The binder covered a mixed surface on a pyridoxamine 5'-phosphate oxidase family protein from a Nitrososphaeria archaeon: a largely hydrophobic stretch of strands, a helix bearing aromatic and methionine side chains, and acidic loops alongside.

Target sequence: MELVKFSKAESEFILKNEVCRLASITPDGKPHVVPICYIYHDGFFYMVTDLGTAKLRNIKNNPEVSVLIDTYKPNKAVLMWGRADVLTEGEEFKEISNLFFKRFYWARMDRWDEGEAALIKFKPVKKVSWGLK

Starting binder, 76 residues: DIERLMDRYPLTGADRAAVRVAHEDIARQLAAFFSQGEDGHFALYLMDRLYGPTMRAHPELTREIIRLERERLARQ

The two are predicted to dock like this:
Amino acid sequence: MELVKFSKAESEFILKNEVCRLASITPDGKPHVVPICYIYHDGFFYMVTDLGTAKLRNIKNNPEVSVLIDTYKPNKAVLMWGRADVLTEGEEFKEISNLFFKRFYWARMDRWDEGEAALIKFKPVKKVSWGLK
Amino acid sequence: DIERLMDRYPLTGADRAAVRVAHEDIARQLAAFFSQGEDGHFALYLMDRLYGPTMRAHPELTREIIRLERERLARQ
């Protein structure tokens, strides 16, 4: 699958925002959608979540997800489809965790080590947007 | 026990009351999100938006309250 390319307006919007809506599929085929913080880094979206959450079980069972970043005054959005991987250890896990600690105060107050949290690594392969150039 | 933990810090009067309210709500929101199978990290993102100045004024107390609450919830 080809990697998506974001326009300048889309990239600025992605970098300005901190929260997305993460959609995943339950084991019995139902939709699940939750808000979650993200970092966009090197073409991937990373989201941290506690172990044992429904979203993590869903993604381990079916890695197809959708991600929406939006605002509502003004009405702007980037909607993405793709696959997600789960990281719990290793160099990439540590590197991205440090980016969260650098970026977010709430993360610095709740630091996690390998095996204490999961990083969802989302690779967008299709996108649409509105309210952006 | 938030009160016992707060006793280890130099908090007095109205400042102590404000710190108590903020940190009790942080603990409550962690517990609420956890009990619903929701993500504690997002709960803390929301608490930072509400109580950010208080959390930043007492960072060690904040870290201890969060760690204590997560340990308590892990035992359930």

The binder's third helix lay across target Val19, Pro35, Tyr105 and Trp106, while its fourth covered Met109 and reached Asp50 and Asp110. All structures and outcomes here are model predictions, and none was tested experimentally.

## Mutant 1: L44K

Binder Leu44, in the third helix, rested against target Asp110. Predicted binding with L44K worsened sharply, and the complex could not be modelled reliably. Lysine might seem a natural partner for aspartate, but the site may have needed a compact nonpolar side chain.

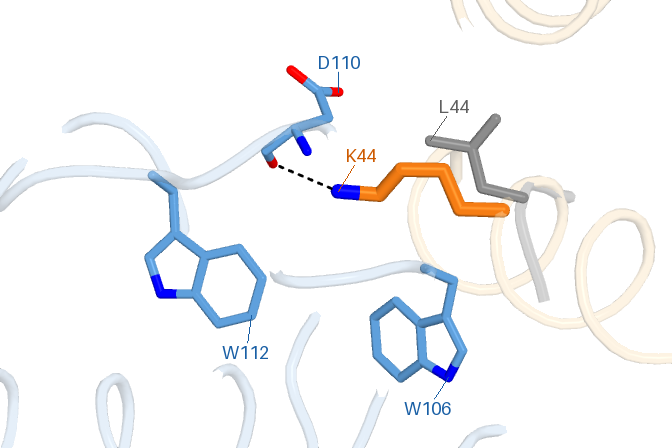
L44K near target Trp106, Asp110 and Trp112, with the old side chain gray, the new one orange and target residues blue. Dashes in these pictures mark polar contacts in a single prediction; only those that persist from model to model count as bonds in the text.

## Mutant 2: F42L and Y45R

Binder Phe42 sat on target Val19, Pro35 and Ile36, and Tyr45 on Val19, Cys37 and Trp106. Together, F42L and Y45R were a large computed setback, leaving no trustworthy arrangement. Stripping both rings from a hydrophobic patch probably cost packing, though the blame could not be divided.

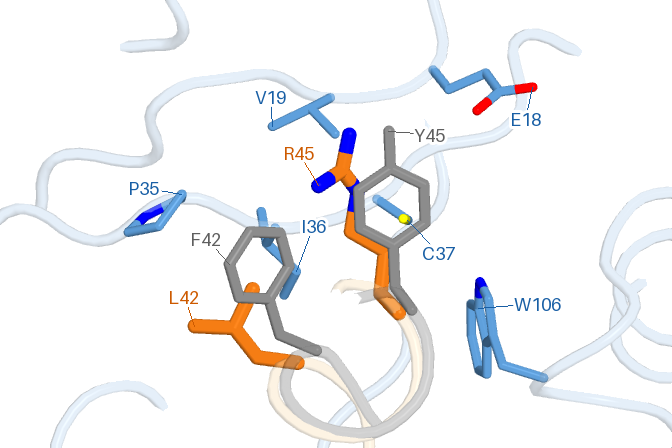
F42L and Y45R with target Val19, Pro35, Ile36, Cys37 and Trp106.

## Mutant 3: D39H and F42V

Binder Asp39, in the loop before the third helix, touched target Thr49 and hydrogen-bonded to the Asp50 backbone despite their like charges. Phe42 covered the strands. Modelled binding under D39H and F42V was severely impaired, and the binder found no convincing position. Losing either the loop's hydrogen bond or the ring could have been responsible.

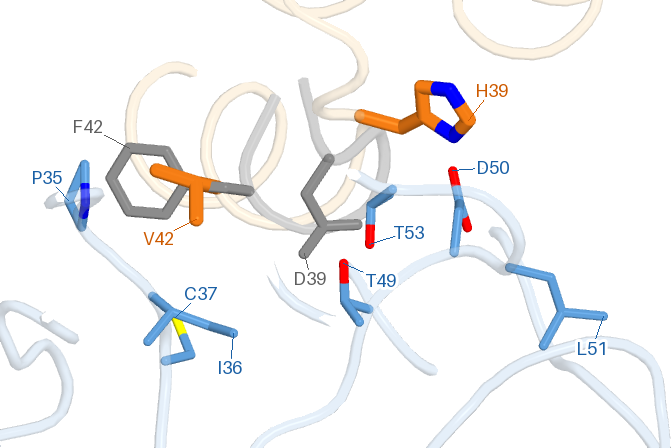
D39H and F42V with target Pro35, Ile36, Thr49 and Asp50.

## Mutant 4: F34K

Binder Phe34, in the second helix, had no persistent target contact. The F34K variant was expected to bind more strongly than the start, and it became the working design.

Lys34 also stayed clear of the target, but the adjacent loop shifted. Binder Gly37 formed a backbone hydrogen bond with target Ala54, and Glu38 engaged His32 and Val34, while binder residues 39 to 41 lost some contacts with Thr49 and Asp50. Any benefit was presumably indirect.

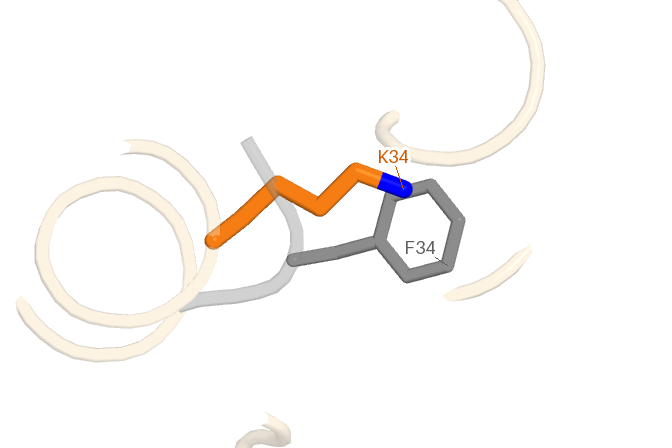
F34K, with no target residue near enough to draw.

## Mutant 5: F42W

Binder Phe42 now touched target Val19 and Pro35, and F42W enlarged its ring. Predicted binding was essentially unaffected, so the working design stood. The indole additionally reached Ile36, and the loop regained contacts with Thr49 and Asp50, but binder Glu38 let go of Val34 and Lys55. These changes may have cancelled.

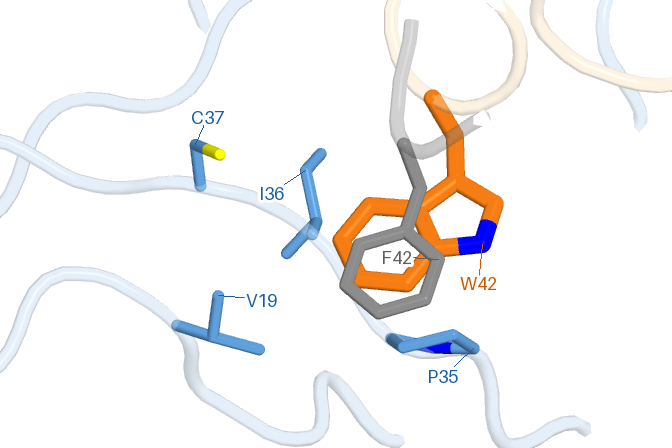
F42W with target Val19, Pro35, Ile36 and Cys37.

## Mutant 6: F42W and L44I

F42W was next paired with L44I, where the binder's leucine lay against target Trp106 and Asp110. Modelled binding held, and neither substitution was kept. Trp42 again reached Ile36, and Ile44 retained both of the leucine's partners, suggesting that a similar aliphatic side chain fitted. Binder Lys34 gained a salt bridge to Asp50, while Glu38 lost contacts.

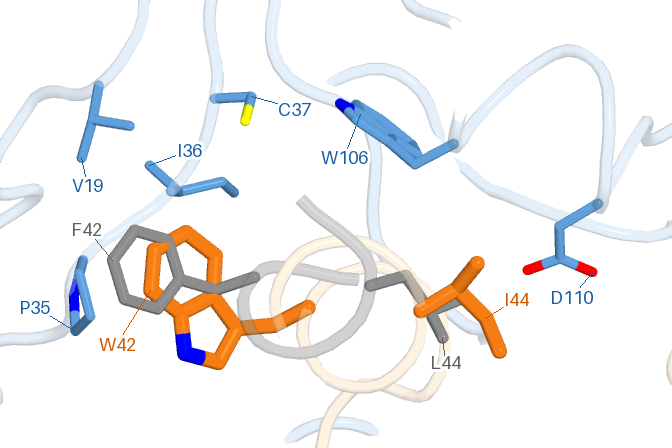
F42W and L44I with target Val19, Pro35, Ile36, Trp106 and Asp110.

## Mutant 7: Q36K and E38G

Binder Gln36 only grazed target Ala54, whereas Glu38 hydrogen-bonded to His32, touched Val34 and formed a salt bridge with Lys55. Q36K with E38G was computed to be neutral and was not adopted. Lys36 made no lasting contact, and Gly38 just brushed Asp50 and Thr53. The glutamate's interactions appeared dispensable, perhaps because residues 39 to 41 settled back onto Thr49 and Asp50.

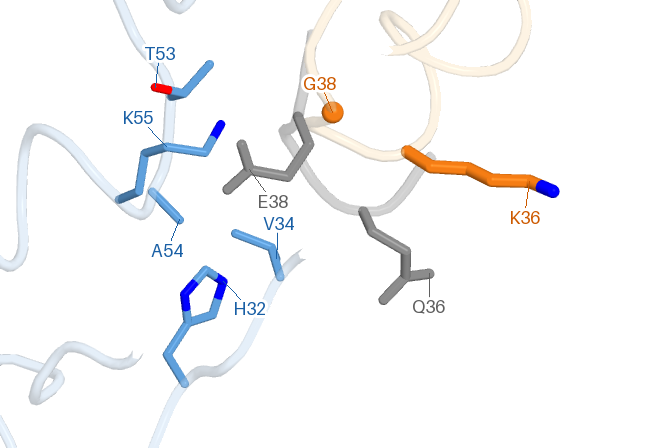
Q36K and E38G with target His32, Val34, Ala54 and Lys55.

## Mutant 8: F42W and D48E

F42W, over target Val19 and Pro35, was combined with D48E, further along the third helix where the aspartate met Tyr105. Predicted binding improved, and both entered the working design.

Trp42 added Ile36, while Glu48 kept Tyr105 and hydrogen-bonded to the target's Trp106 backbone. Since F42W alone had been neutral, the glutamate's extra reach probably made the difference, although it was never tried without the tryptophan.

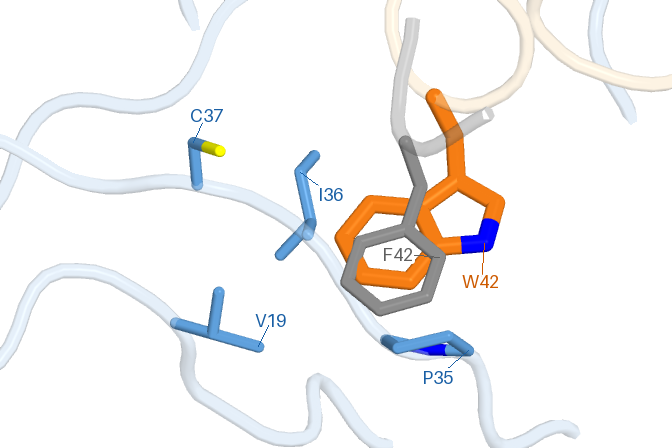
F42W with target Val19, Pro35, Ile36 and Cys37.

## Mutant 9: W42M

Binder Trp42 spanned target Val19, Pro35 and Ile36. The W42M variant was expected to bind far more weakly than the working design. Methionine reached only Pro35. Hydrophobicity alone seemed insufficient, and the patch probably needed the breadth of an aromatic ring.

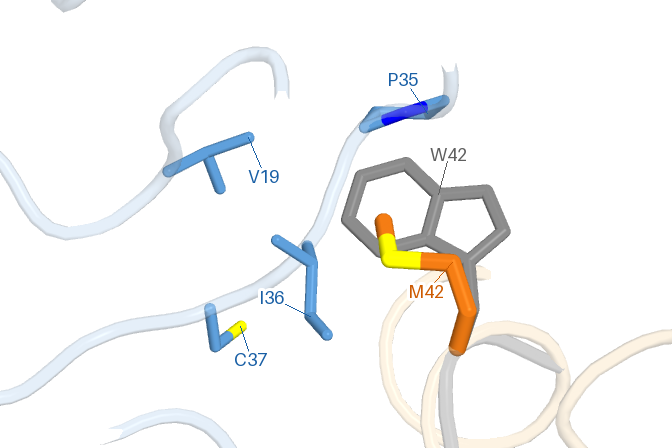
W42M with target Val19, Pro35, Ile36 and Cys37.

## Mutant 10: R8E and T62I

R8E reversed a charge in the binder's first helix, away from the interface, and T62I replaced a fourth-helix threonine that touched target Met109. The pair diminished modelled binding. Neither new residue held a target contact, although binder Met55 picked up Met109. The lost threonine contact was a plausible cause, but this mutant could not separate the substitutions.

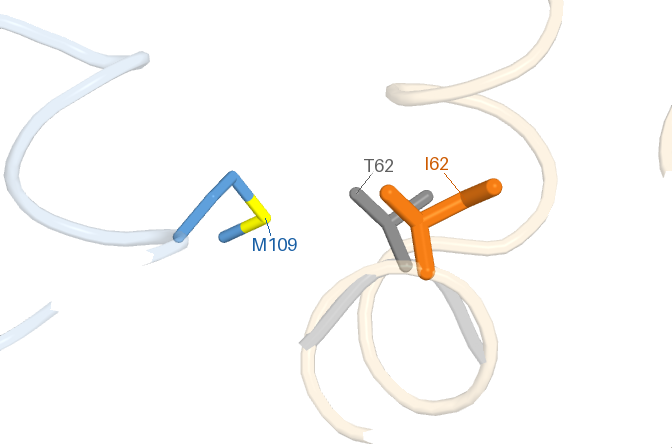
T62I beside target Met109.

## Mutant 11: L44K

L44K was tried in the current working design, where binder Leu44 still leaned on target Asp110. Predicted binding worsened greatly. This time Lys44 touched Trp106 and formed both a salt bridge and a backbone hydrogen bond with Asp110, while binder His41 lost Trp106. The ion pair may not have repaid the cost of partly burying a charge and disturbing the histidine.

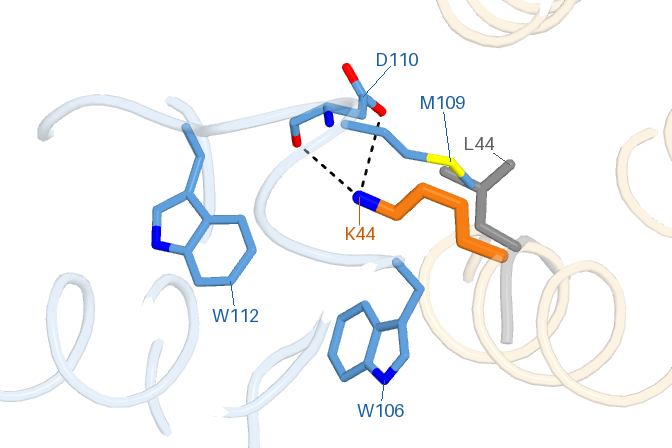
L44K with target Trp106, Met109, Asp110 and Trp112.

## Mutant 12: D39G and R70K

Binder Asp39 contacted target Thr49, the Asp50 backbone and Lys55, while Arg70 in the fourth helix bridged Asp50 and Asp110. D39G with R70K was a major predicted setback. Gly39 merely skimmed Asp50 and Thr53, and Lys70 kept only Asp110. Both substitutions loosened the hold on Asp50, a likely explanation, though glycine may also have made the loop too flexible.

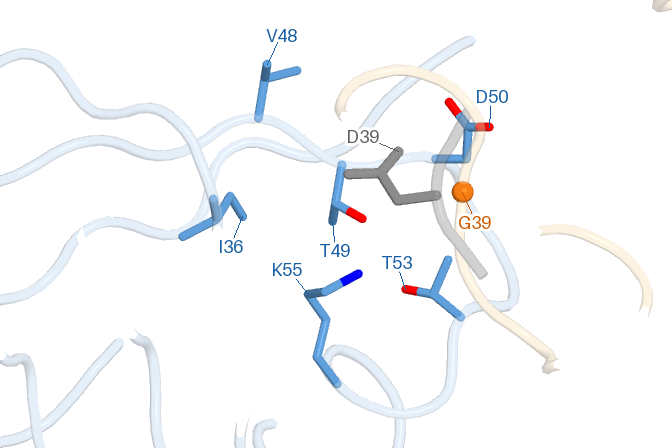
D39G with target Thr49, Asp50, Thr53 and Lys55.

## Mutant 13: H41W and R56W

Binder His41 nestled among target Val48, Thr49, Trp106 and Trp112 and hydrogen-bonded to Asp50, while Arg56 engaged Tyr105. Computed binding under H41W and R56W was badly impaired, with no dependable model of the complex. Tryptophan may have overfilled the histidine's pocket, but a contribution from R56W could not be excluded.

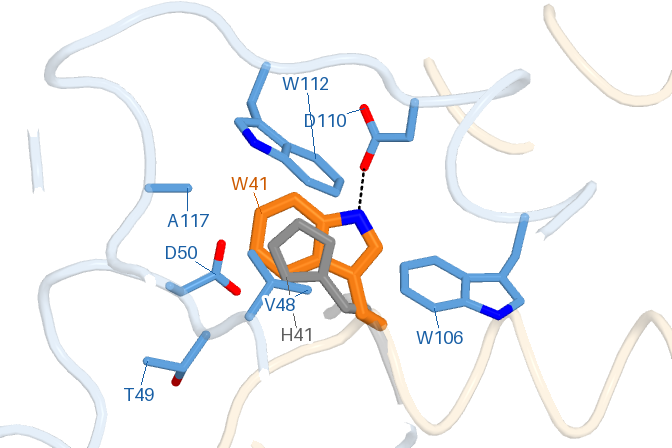
H41W with target Val48, Thr49, Asp50, Trp106 and Trp112.

## Mutant 14: T62I

Here T62I alone replaced the binder threonine beside target Met109. The variant was expected to bind more weakly than the working design. Ile62 again failed to keep that contact, so this substitution could account for the decline in mutant 10. Despite being more hydrophobic, the larger side chain apparently fitted less well.

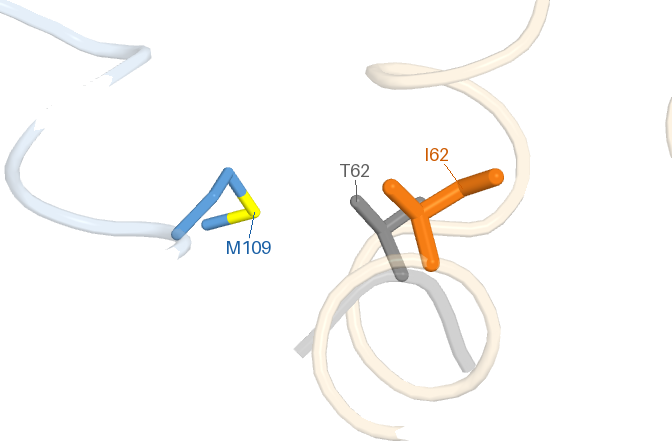
T62I next to target Met109.

## Mutant 15: R49Q

Binder Arg49 belonged to the third helix but had no consistent partner on the target. R49Q left predicted binding about the same and was not retained. Gln49 made no steady contact either, suggesting that the charge mattered little here.

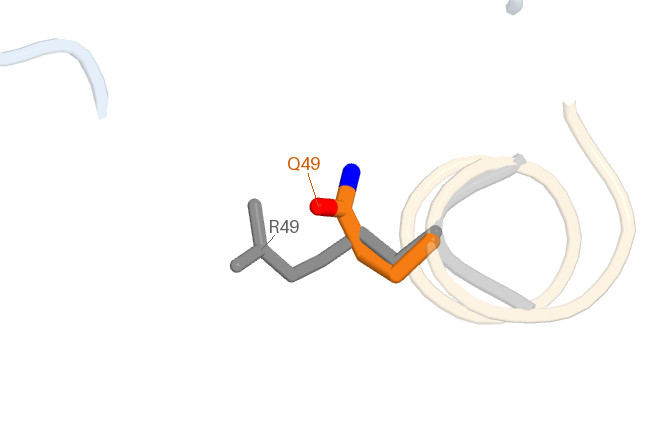
R49Q, with no target residue close enough to show.

## Mutant 16: A22L and L44I

Binder Ala22 lay in the second helix, off the interface, and Leu44 touched target Asp110. Modelled binding with A22L and L44I improved, and both joined the working design.

Leu22 remained out of contact, while Ile44 met Trp106 as well as Asp110. Binder Met55 gained Met109, and Glu38 bonded to His32 and took over the Lys55 salt bridge from Asp39. Better packing at the interface or within the binder could explain the gain, but neither substitution was isolated, and L44I had brought no advantage in mutant 6.

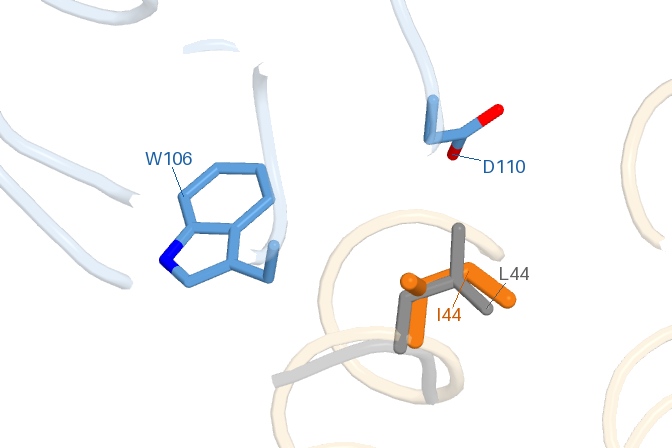
L44I with target Trp106 and Asp110.

## Mutant 17: R56Q and R63E

Binder Arg56 lay against target Tyr105, and Arg63 against Met109. R56Q with R63E was a computed setback. Both replacements kept those contacts, but binder Arg67 lost its salt bridge to target Glu116. Making the binder more negative near acidic loops may have been unfavorable, though the individual effects were unresolved.

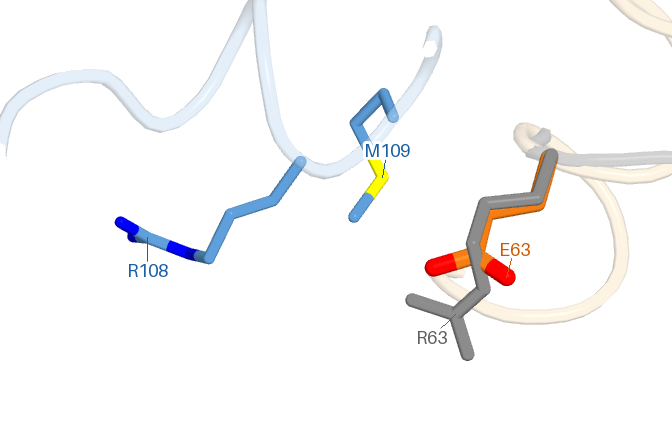
R63E with target Arg108 and Met109.

## The final design

Mutant 16 was the best overall, carrying A22L, F34K, F42W, L44I and D48E. Its interface was modelled with confidence, and it was predicted to bind far better than the start.

Final binder: DIERLMDRYPLTGADRAAVRVLHEDIARQLAAFKSQGEDGHWAIYLMERLYGPTMRAHPELTREIIRLERERLARQ

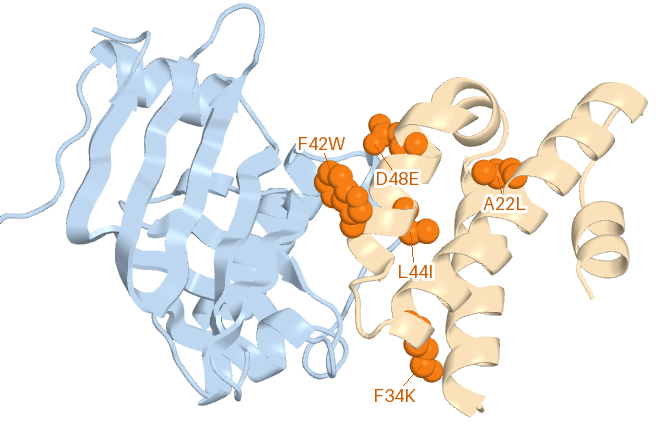
The final complex, with the target pale blue, the binder pale orange and side chains that differ from the start as orange spheres.

The predictions favored a broad aromatic residue, phenylalanine or tryptophan, at binder position 42 over target Val19, Pro35 and Ile36. They favored leucine or isoleucine at 44 beside Trp106 and Asp110, glutamate at 48 reaching the Trp106 backbone, and threonine over isoleucine at 62 against Met109. Away from the interface, lysine was preferred to phenylalanine at 34.

Binder Asp39, His41 and Arg70 held target Asp50, Tyr45 covered Val19, Cys37 and Trp106, and Arg56 and Arg63 lay on Tyr105 and Met109. The models supported keeping these, although each was changed only alongside another residue. Positions 36, 38 and 49 appeared more forgiving. The clearest things to avoid were methionine in place of the ring at 42 and lysine at 44, even when it offered a salt bridge.